Researcher: How does a nanobody grip a surface that mixes greasy side chains, polar groups and exposed backbone? It has to cover the first without leaving the others short of hydrogen bonds. Our target is a Rap1a/Tai family immunity protein from Alcaligenaceae.

Target sequence: MFKKRMMSAAAFAAVMATSYSARADDFSSGNYWLPVCQSTVAAQNMLCLAYVRGVWDGITLHEELSKTAPYFCVPKNVTVGQLKDVFLKYLVDTPRNRHLSGDVLVMTSLMQAFPCKQGGSK

Starting nanobody: QVQLQESGGGLVQPGGSLRLSCAASGFTSSVVQMRWYRQAPGEEREFVAFIIALDDHTNYADSVKGRFTISRDNGKNTLYLQMNSLKPEDTAVYFCVARSLFRPDSWGQGTQVTVSS

The two are predicted to dock like this:
Amino acid sequence: MFKKRMMSAAAFAAVMATSYSARADDFSSGNYWLPVCQSTVAAQNMLCLAYVRGVWDGITLHEELSKTAPYFCVPKNVTVGQLKDVFLKYLVDTPRNRHLSGDVLVMTSLMQAFPCKQGGSK
Amino acid sequence: QVQLQESGGGLVQPGGSLRLSCAASGFTSSVVQMRWYRQAPGEEREFVAFIIALDDHTNYADSVKGRFTISRDNGKNTLYLQMNSLKPEDTAVYFCVARSLFRPDSWGQGTQVTVSS
């Protein structure tokens, strides 16, 4: 039996720091979300749903805090699954924009699918 | 921030045409949508049309659909509203609006359109 020296505490810290930086550099672009939103794997499908919901909630919060007119008008009976399908269709149909951030693409897809024709006045 | 200036309003007979322009300065990548609104005296502002900045997708109020066309120039610094088959009920002050993500909307000062026989 020989030395079983593990990496020093400094080496462990460097490895953990590297992993953290790699995650901070992850682009949530349309190129990332397309395969995630197309997946039949339950965890990836849930990730897509949660992302779309989170972007929607962030835009809605901004609308309330800024007292600005809604950017889009989602009918009451539309589900988050339906919003995901709208986002996924945009990603499929518009490959030239897939490099843009996912939040811009979610917003753009919802503005196209659910325009506010009379309630957007301020 | 974005500064907007409308022009091209005026007096026109029913059935006539008019083209509104909206010059934008300070335009940034945070602008997600450009809009036209109108307001008649004593009334609330009414949506007319929008164009989505990213891909030029357009939408119209039912009252103007087929008569009005929203567009932008190649440099995306000027928004237009082509108004055809004008009616007396189109009489209003027309406002150009730039909508930015996470910032208040930017409004122009408005231009008067009067449709009168």

Modeller: The structures are computed, and so is every verdict on binding drawn from them; nothing is measured. Numbering runs sequentially along each chain, without an antibody scheme. Initially, the nanobody's CDR1 lies against target Y71 and M111, CDR2 stretches from target Y90 to P115, and CDR3 meets target H62, M107 and the loop around Y71. Each mutant is compared with the working design, the best so far.

Researcher: What happens with L54E and H57L in CDR2?

Modeller: Predicted affinity falls sharply. Binder L54 rests against target N97, L100 and T108, and binder H57 against target Q112, but the mutant has no reliable placement. Burying a charge where leucine sat could be costly, though either mutation may be responsible.

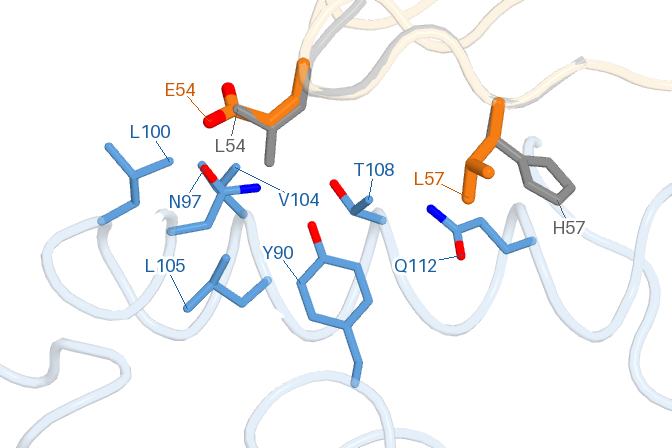
L54E and H57L overlaid on the starting pose near target N97, L100, T108 and Q112, with old side chains gray, new ones orange and target residues blue. Dashes in these pictures mark polar contacts in a single prediction; only those that persist from model to model count as bonds in the text.

Researcher: And R99L, L101Y and D105A in CDR3?

Modeller: The modelled interaction gets stronger, and this becomes the working design. Leucine 99 gives up arginine's hydrogen bonds to the backbone of target A69 and P70 but stays against target Y71. Tyrosine 101 still covers target M107 and adds a hydrogen bond to target D103, which leucine's side chain cannot make. Binder 105, previously just grazing target T68, now bonds to it through the backbone.

Binder Q33 and R35 also gain bonds to the target's Y71 backbone, and R35 to that of P70, while binder D55 loses its bond to target Y90. R35 may be taking over the departed arginine's role, but the credit belongs to the trio.

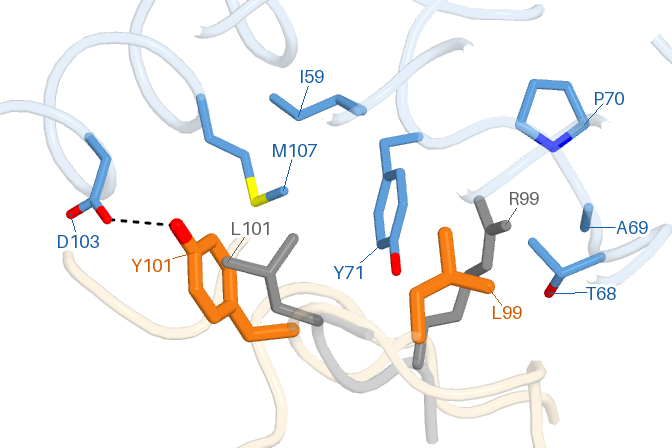
R99L and L101Y beside target A69, P70, Y71, D103 and M107.

Researcher: What about L54M in CDR2 with A105Y in CDR3?

Modeller: That ranks far lower, and no dependable complex emerges. Methionine is greasy but may fit target N97, L100 and T108 less well than branched leucine. Alternatively, a bulky tyrosine could disturb the binder's backbone bond to target T68.

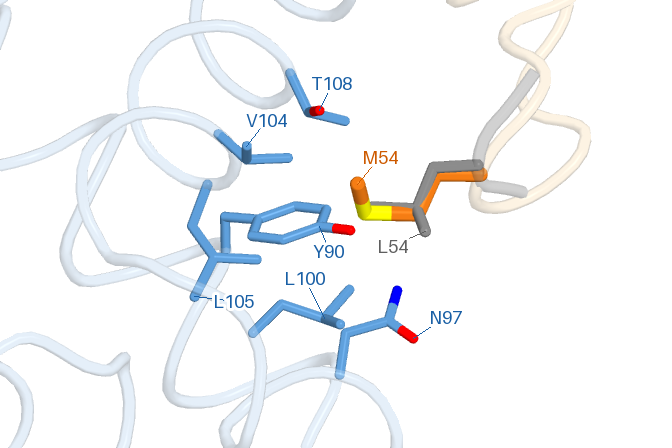
L54M among target N97, L100 and T108.

Researcher: How do L99Y and F102S in CDR3 fare?

Modeller: The predicted effect is strongly negative. Binder L99 lies against target Y71, and binder F102 covers target G58, I59 and H62. The mutant's pose is uncertain, but tyrosine might crowd the first spot while serine leaves the second bare.

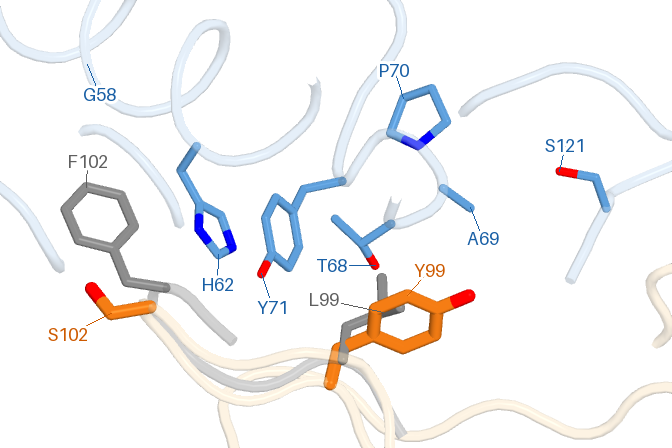
L99Y and F102S near target G58, H62 and Y71.

Researcher: Take S100N and F102V, in the same loop.

Modeller: Predicted affinity is much lower, with no trustworthy pose. Binder S100 bonds to target Y71 through its backbone, which asparagine could in principle also do. Valine may be too short to replace the ring against target H62, though the two effects cannot be separated.

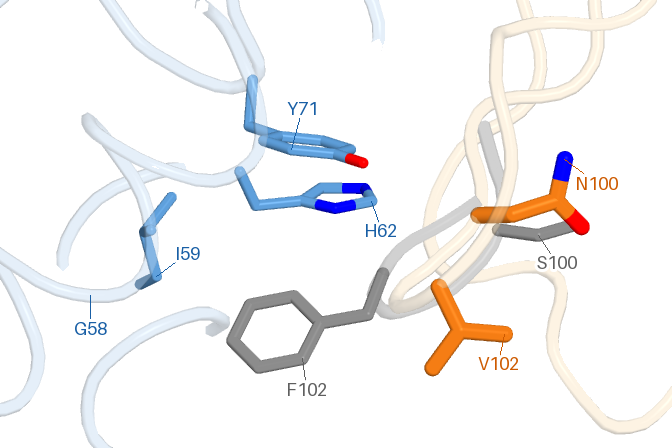
S100N and F102V near target G58, I59, H62 and Y71.

Researcher: What do N59D in CDR2 and L99I in CDR3 do?

Modeller: Predicted affinity is essentially unchanged, so the working design stays. Binder 59 trades contact with target P115 for a salt bridge to target K117, which also gains a bond to the backbone of binder Y60. Isoleucine keeps leucine's contact with target Y71, and binder R103 moves its backbone bond from target H62 to T68. However, the bonds from binder R35 to target Y71 and binder Y101 to target D103 disappear. Gains and losses seem to cancel.

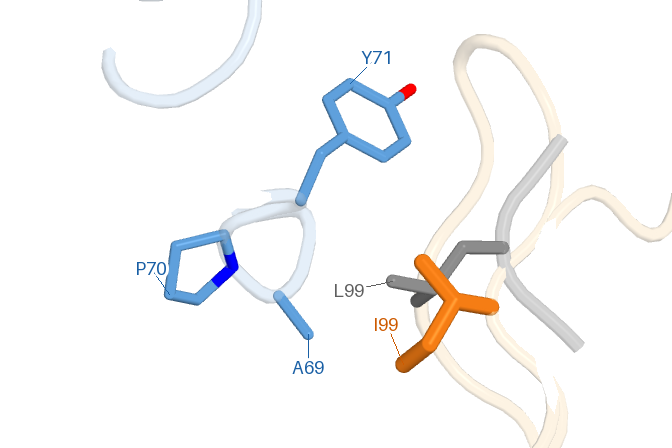
L99I beside target A69, P70 and Y71.

Researcher: And R35F in CDR1 with I52H in CDR2?

Modeller: The modelled interaction gets much weaker, and the nanobody cannot be placed with confidence. Phenylalanine has no side-chain donors to replace arginine's bonds to the backbone of target P70 and Y71. Histidine brings a polar ring where isoleucine meets target M111 and Q112. Either could hurt.

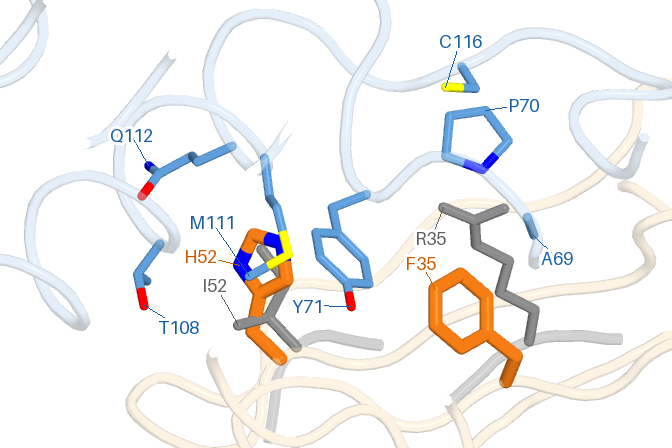
R35F and I52H near target P70, Y71, M111 and Q112.

Researcher: What comes of H57F in CDR2 and F102L in CDR3?

Modeller: Predicted affinity rises, and both mutations enter the working design. Phenylalanine 57 lies against target Q112 as histidine did, offering a less polar face. Leucine 102 lets go of target G58 and I59, keeps H62, and gains a backbone bond to target Y71, while binder R35 loses its own bond to that residue. Leucine may let the loop settle better, but its share of the gain is unknown.

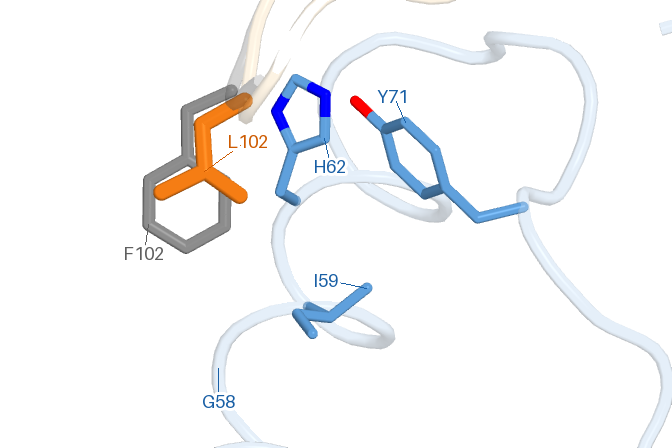
F102L beside target G58, I59, H62 and Y71.

Researcher: Consider Q33M, I52L and R103I, one in each CDR.

Modeller: This mutant ranks lower. Methionine 33 still touches target M111 but cannot make glutamine's hydrogen bond to the target Y71 backbone. Leucine 52 keeps isoleucine's contacts with target M111 and Q112. Binder 103 loses its backbone bond to target H62 and now only brushes H62 and Y71. The missing bonds are a plausible cause.

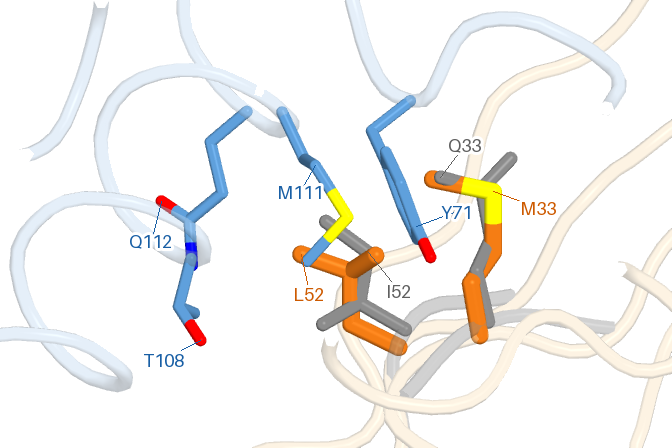
Q33M and I52L near target Y71, M111 and Q112.

Researcher: What about I52Y in CDR2, with L102N and R103I in CDR3?

Modeller: Predicted affinity falls a long way, leaving no credible pose. Tyrosine may be too large for isoleucine's place against target M111 and Q112. Asparagine removes a greasy contact with target H62, and the binder's backbone bond from 103 to that histidine may suffer too.

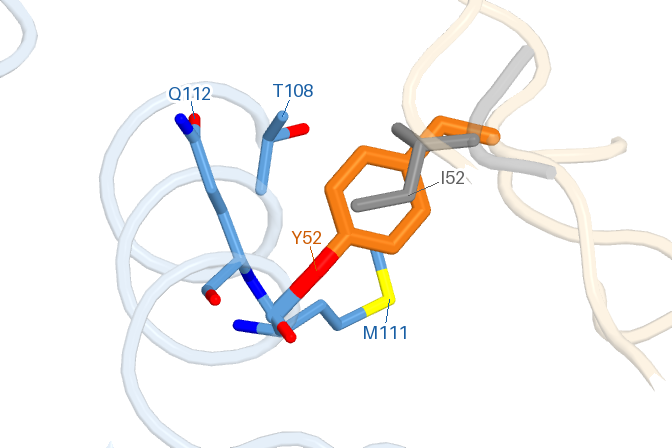
I52Y beside target T108, M111 and Q112.

Researcher: And D55Y with N59W in CDR2?

Modeller: The predicted effect is heavily negative. At this stage binder D55 hydrogen-bonds to target Y90 and Q112, and binder N59 touches target P115. Large rings could disrupt that polar arrangement or simply fail to fit; the mutant's placement is too doubtful to say.

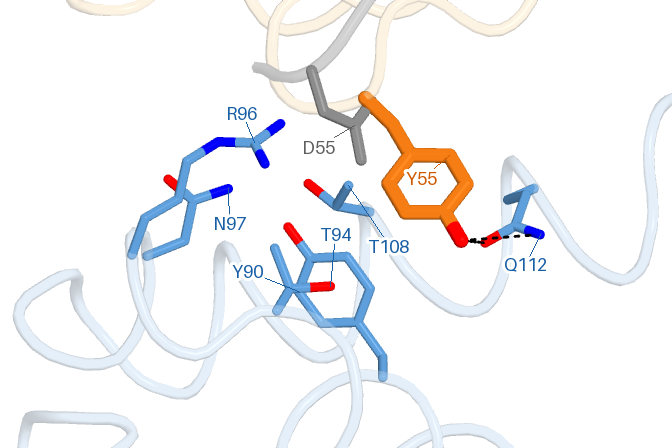
D55Y near target Y90, N97 and Q112.

Researcher: How about L99M and L102T in CDR3?

Modeller: The modelled interaction gets weaker. Methionine 99 keeps target Y71 and also reaches A69, and binder R35 regains its bond to target Y71. But threonine 102 scarcely reaches target H62 and loses the backbone bond to Y71. Binder V32 also slips off target M107 and M111, and binder L54 off target N97. A shorter side chain at 102 may loosen the wider fit.

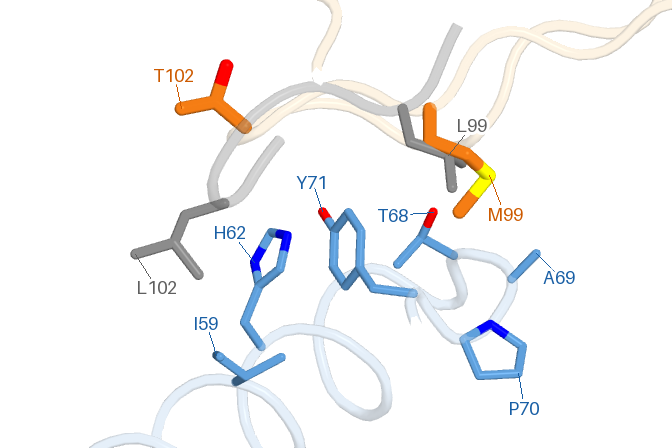
L99M and L102T near target H62, A69 and Y71.

Researcher: What happens with Q33A in CDR1 and L99V in CDR3?

Modeller: Predicted affinity is far lower, and the pose is unresolved. Both side chains shrink beside target Y71. Alanine cannot supply glutamine's hydrogen bond and offers less to target M111, while valine has less reach than leucine, so this region probably ends up underfilled.

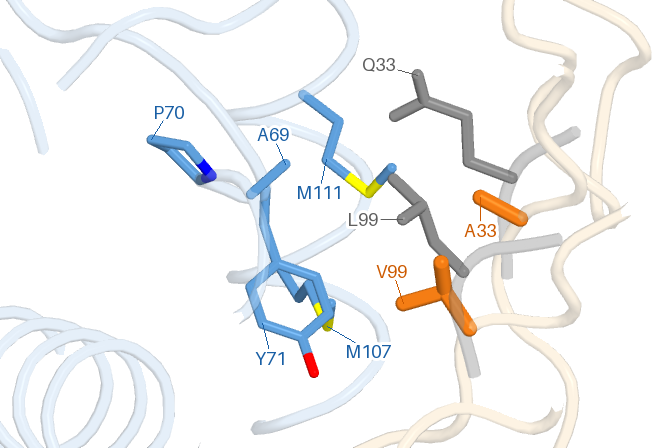
Q33A and L99V near target Y71 and M111.

Researcher: And F50Q in CDR2 with S100L in CDR3?

Modeller: The predicted effect is positive, making this the working design. Phenylalanine 50 rested on target P115, whereas glutamine only skims P115 and M111. Leucine 100 keeps serine's backbone bond to target Y71. Elsewhere, binder R35 recovers its bond to the target Y71 backbone, and binder D55 settles against target Y90 and bonds to target N97. The mutated residues' own contacts don't explain the gain; a small shift of the whole nanobody might.

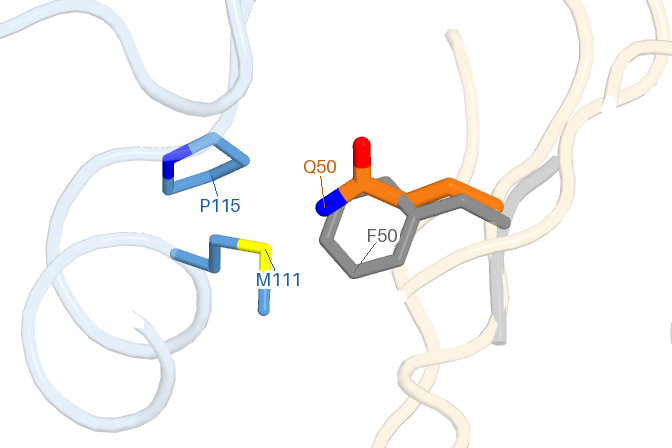
F50Q beside target M111 and P115.

Researcher: What do Q33F in CDR1 and F57Y in CDR2 give?

Modeller: The mutant ranks much lower. Phenylalanine 33 loses glutamine's bond to target Y71 and makes only glancing contact with target P70, Y71 and M111. Tyrosine 57 stays against target Q112. Binder Q50 gains a bond to the target M111 backbone, but binder D55 loses its packing against target Y90 and its bond to N97. Position 33 seems to need a polar tip, although the tyrosine may contribute to the decline.

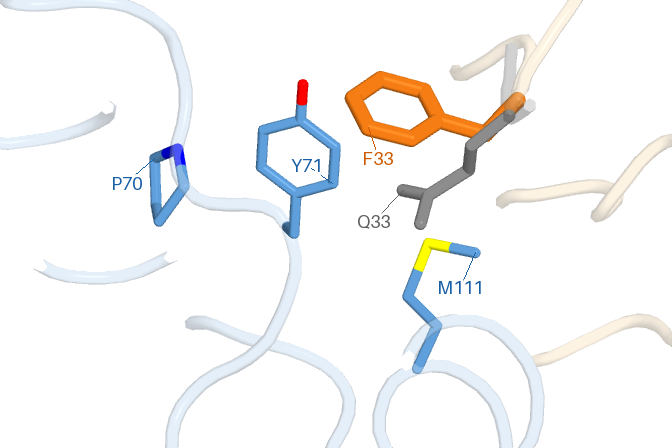
Q33F beside target P70, Y71 and M111.

Researcher: Take R35S in CDR1 and R103N in CDR3.

Modeller: Predicted affinity falls. Arginine 35 bonds to the backbone of target P70 and Y71, while serine makes no lasting contact. Asparagine 103 gains a backbone bond to target H62, which arginine only grazed in the working design. That apparently cannot make up for losing the long donor at 35.

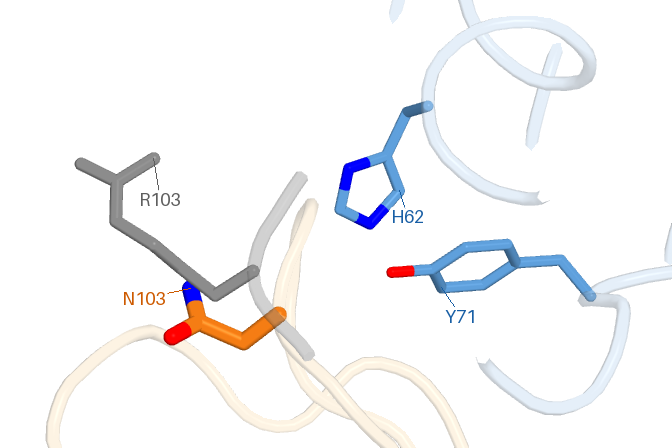
R103N beside target H62 and Y71.

Researcher: How do V32R in CDR1 and I52L in CDR2 fare?

Modeller: The modelled interaction gets weaker. Valine 32 nestles among target Y71, M107 and M111, but arginine retains only M107. Leucine 52 preserves the contacts with target M111 and Q112, and binder D55 stops packing against target Y90. A long, charged residue probably suits valine's greasy niche poorly, though I52L could also carry a cost.

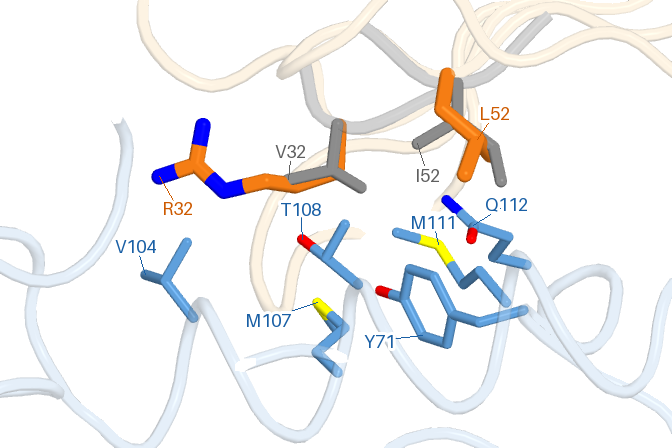
V32R and I52L near target Y71, M107, M111 and Q112.

Researcher: What about V32L, F57N and L102S, across the three CDRs?

Modeller: Predicted affinity is lower by a wide margin. Leucine 32 keeps target Y71 and M107 but misses M111. Serine 102 hardly meets target H62 and loses the backbone bond to Y71. Asparagine 57 adds a hydrogen bond to target Q112, and binder Q50 one to the target M111 backbone, while binder D55 loses its packing on target Y90 and its bond to N97. The new bonds seem a poor exchange for the lost fit.

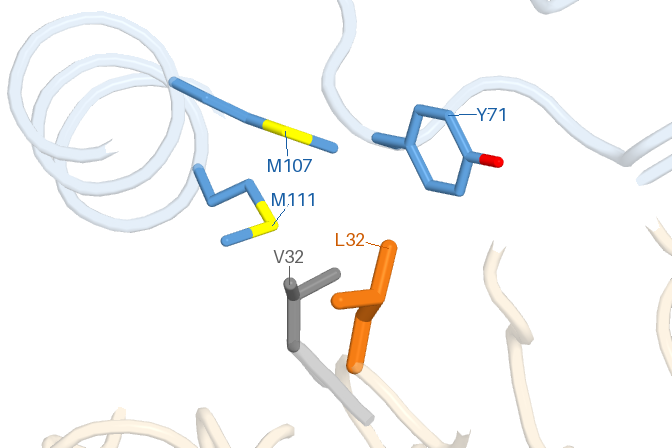
V32L among target Y71, M107 and M111.

Researcher: And N59T in CDR2, with L99E and R103W in CDR3?

Modeller: It ranks far lower. The mutated positions keep their partners: threonine 59 touches target P115, glutamate 99 meets Y71, and tryptophan 103 still only skims H62 and Y71. Elsewhere, binder V32, L54 and D55 lose packing against target M111, N97 and Y90 respectively. A carboxylate near the target loop's backbone carbonyls may be unfavorable, but the contacts don't establish that.

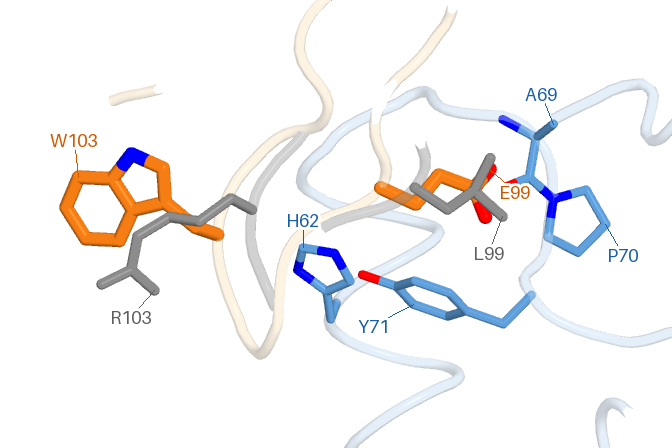
L99E and R103W near target H62, A69, P70 and Y71.

Researcher: Which design is best overall?

Modeller: The one carrying F50Q, H57F, R99L, S100L, L101Y, F102L and D105A. It ranks far higher than the start and has a confidently predicted interface.

Final nanobody: QVQLQESGGGLVQPGGSLRLSCAASGFTSSVVQMRWYRQAPGEEREFVAQIIALDDFTNYADSVKGRFTISRDNGKNTLYLQMNSLKPEDTAVYFCVALLYLRPASWGQGTQVTVSS

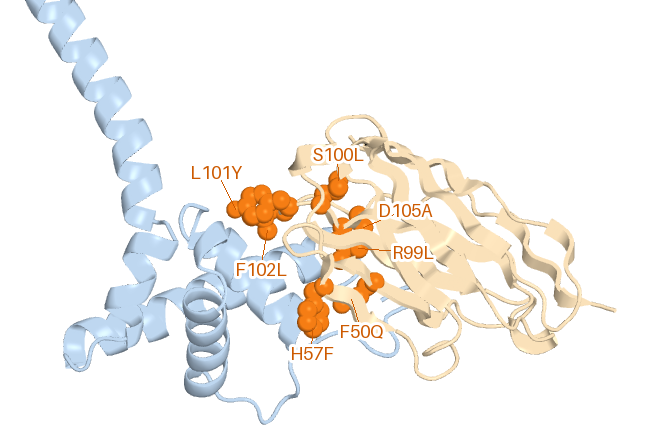
The whole final complex, with the target pale blue, the binder pale orange and side chains that differ from the start as orange spheres.

Researcher: So what does this target want from a binder?

Modeller: The mutations always come in groups, so individual preferences are inferences. The predictions favor satisfying the target loop around Y71, with long hydrogen-bond donors such as binder Q33 and R35, and backbone bonds from binder 100, 102 and 105.

Around that, they favor fitted hydrophobic side chains: binder V32 among target Y71, M107 and M111; L99 against target Y71; L102 against target H62; I52 and F57 along the target helix bearing M111 and Q112; and L54 by target L100 and T108. Polar partners suit the neighboring spots, with binder Y101 covering target M107 while bonding to D103, and binder D55 bonding to target Y90 and N97.

They disfavor charges at binder 32, 54 or 99, rings at 52 or 55, removing the donors at 33 or 35, and small or polar residues at 102. An extra salt bridge or hydrogen bond brings no predicted gain in these mutants when existing contacts are lost alongside it.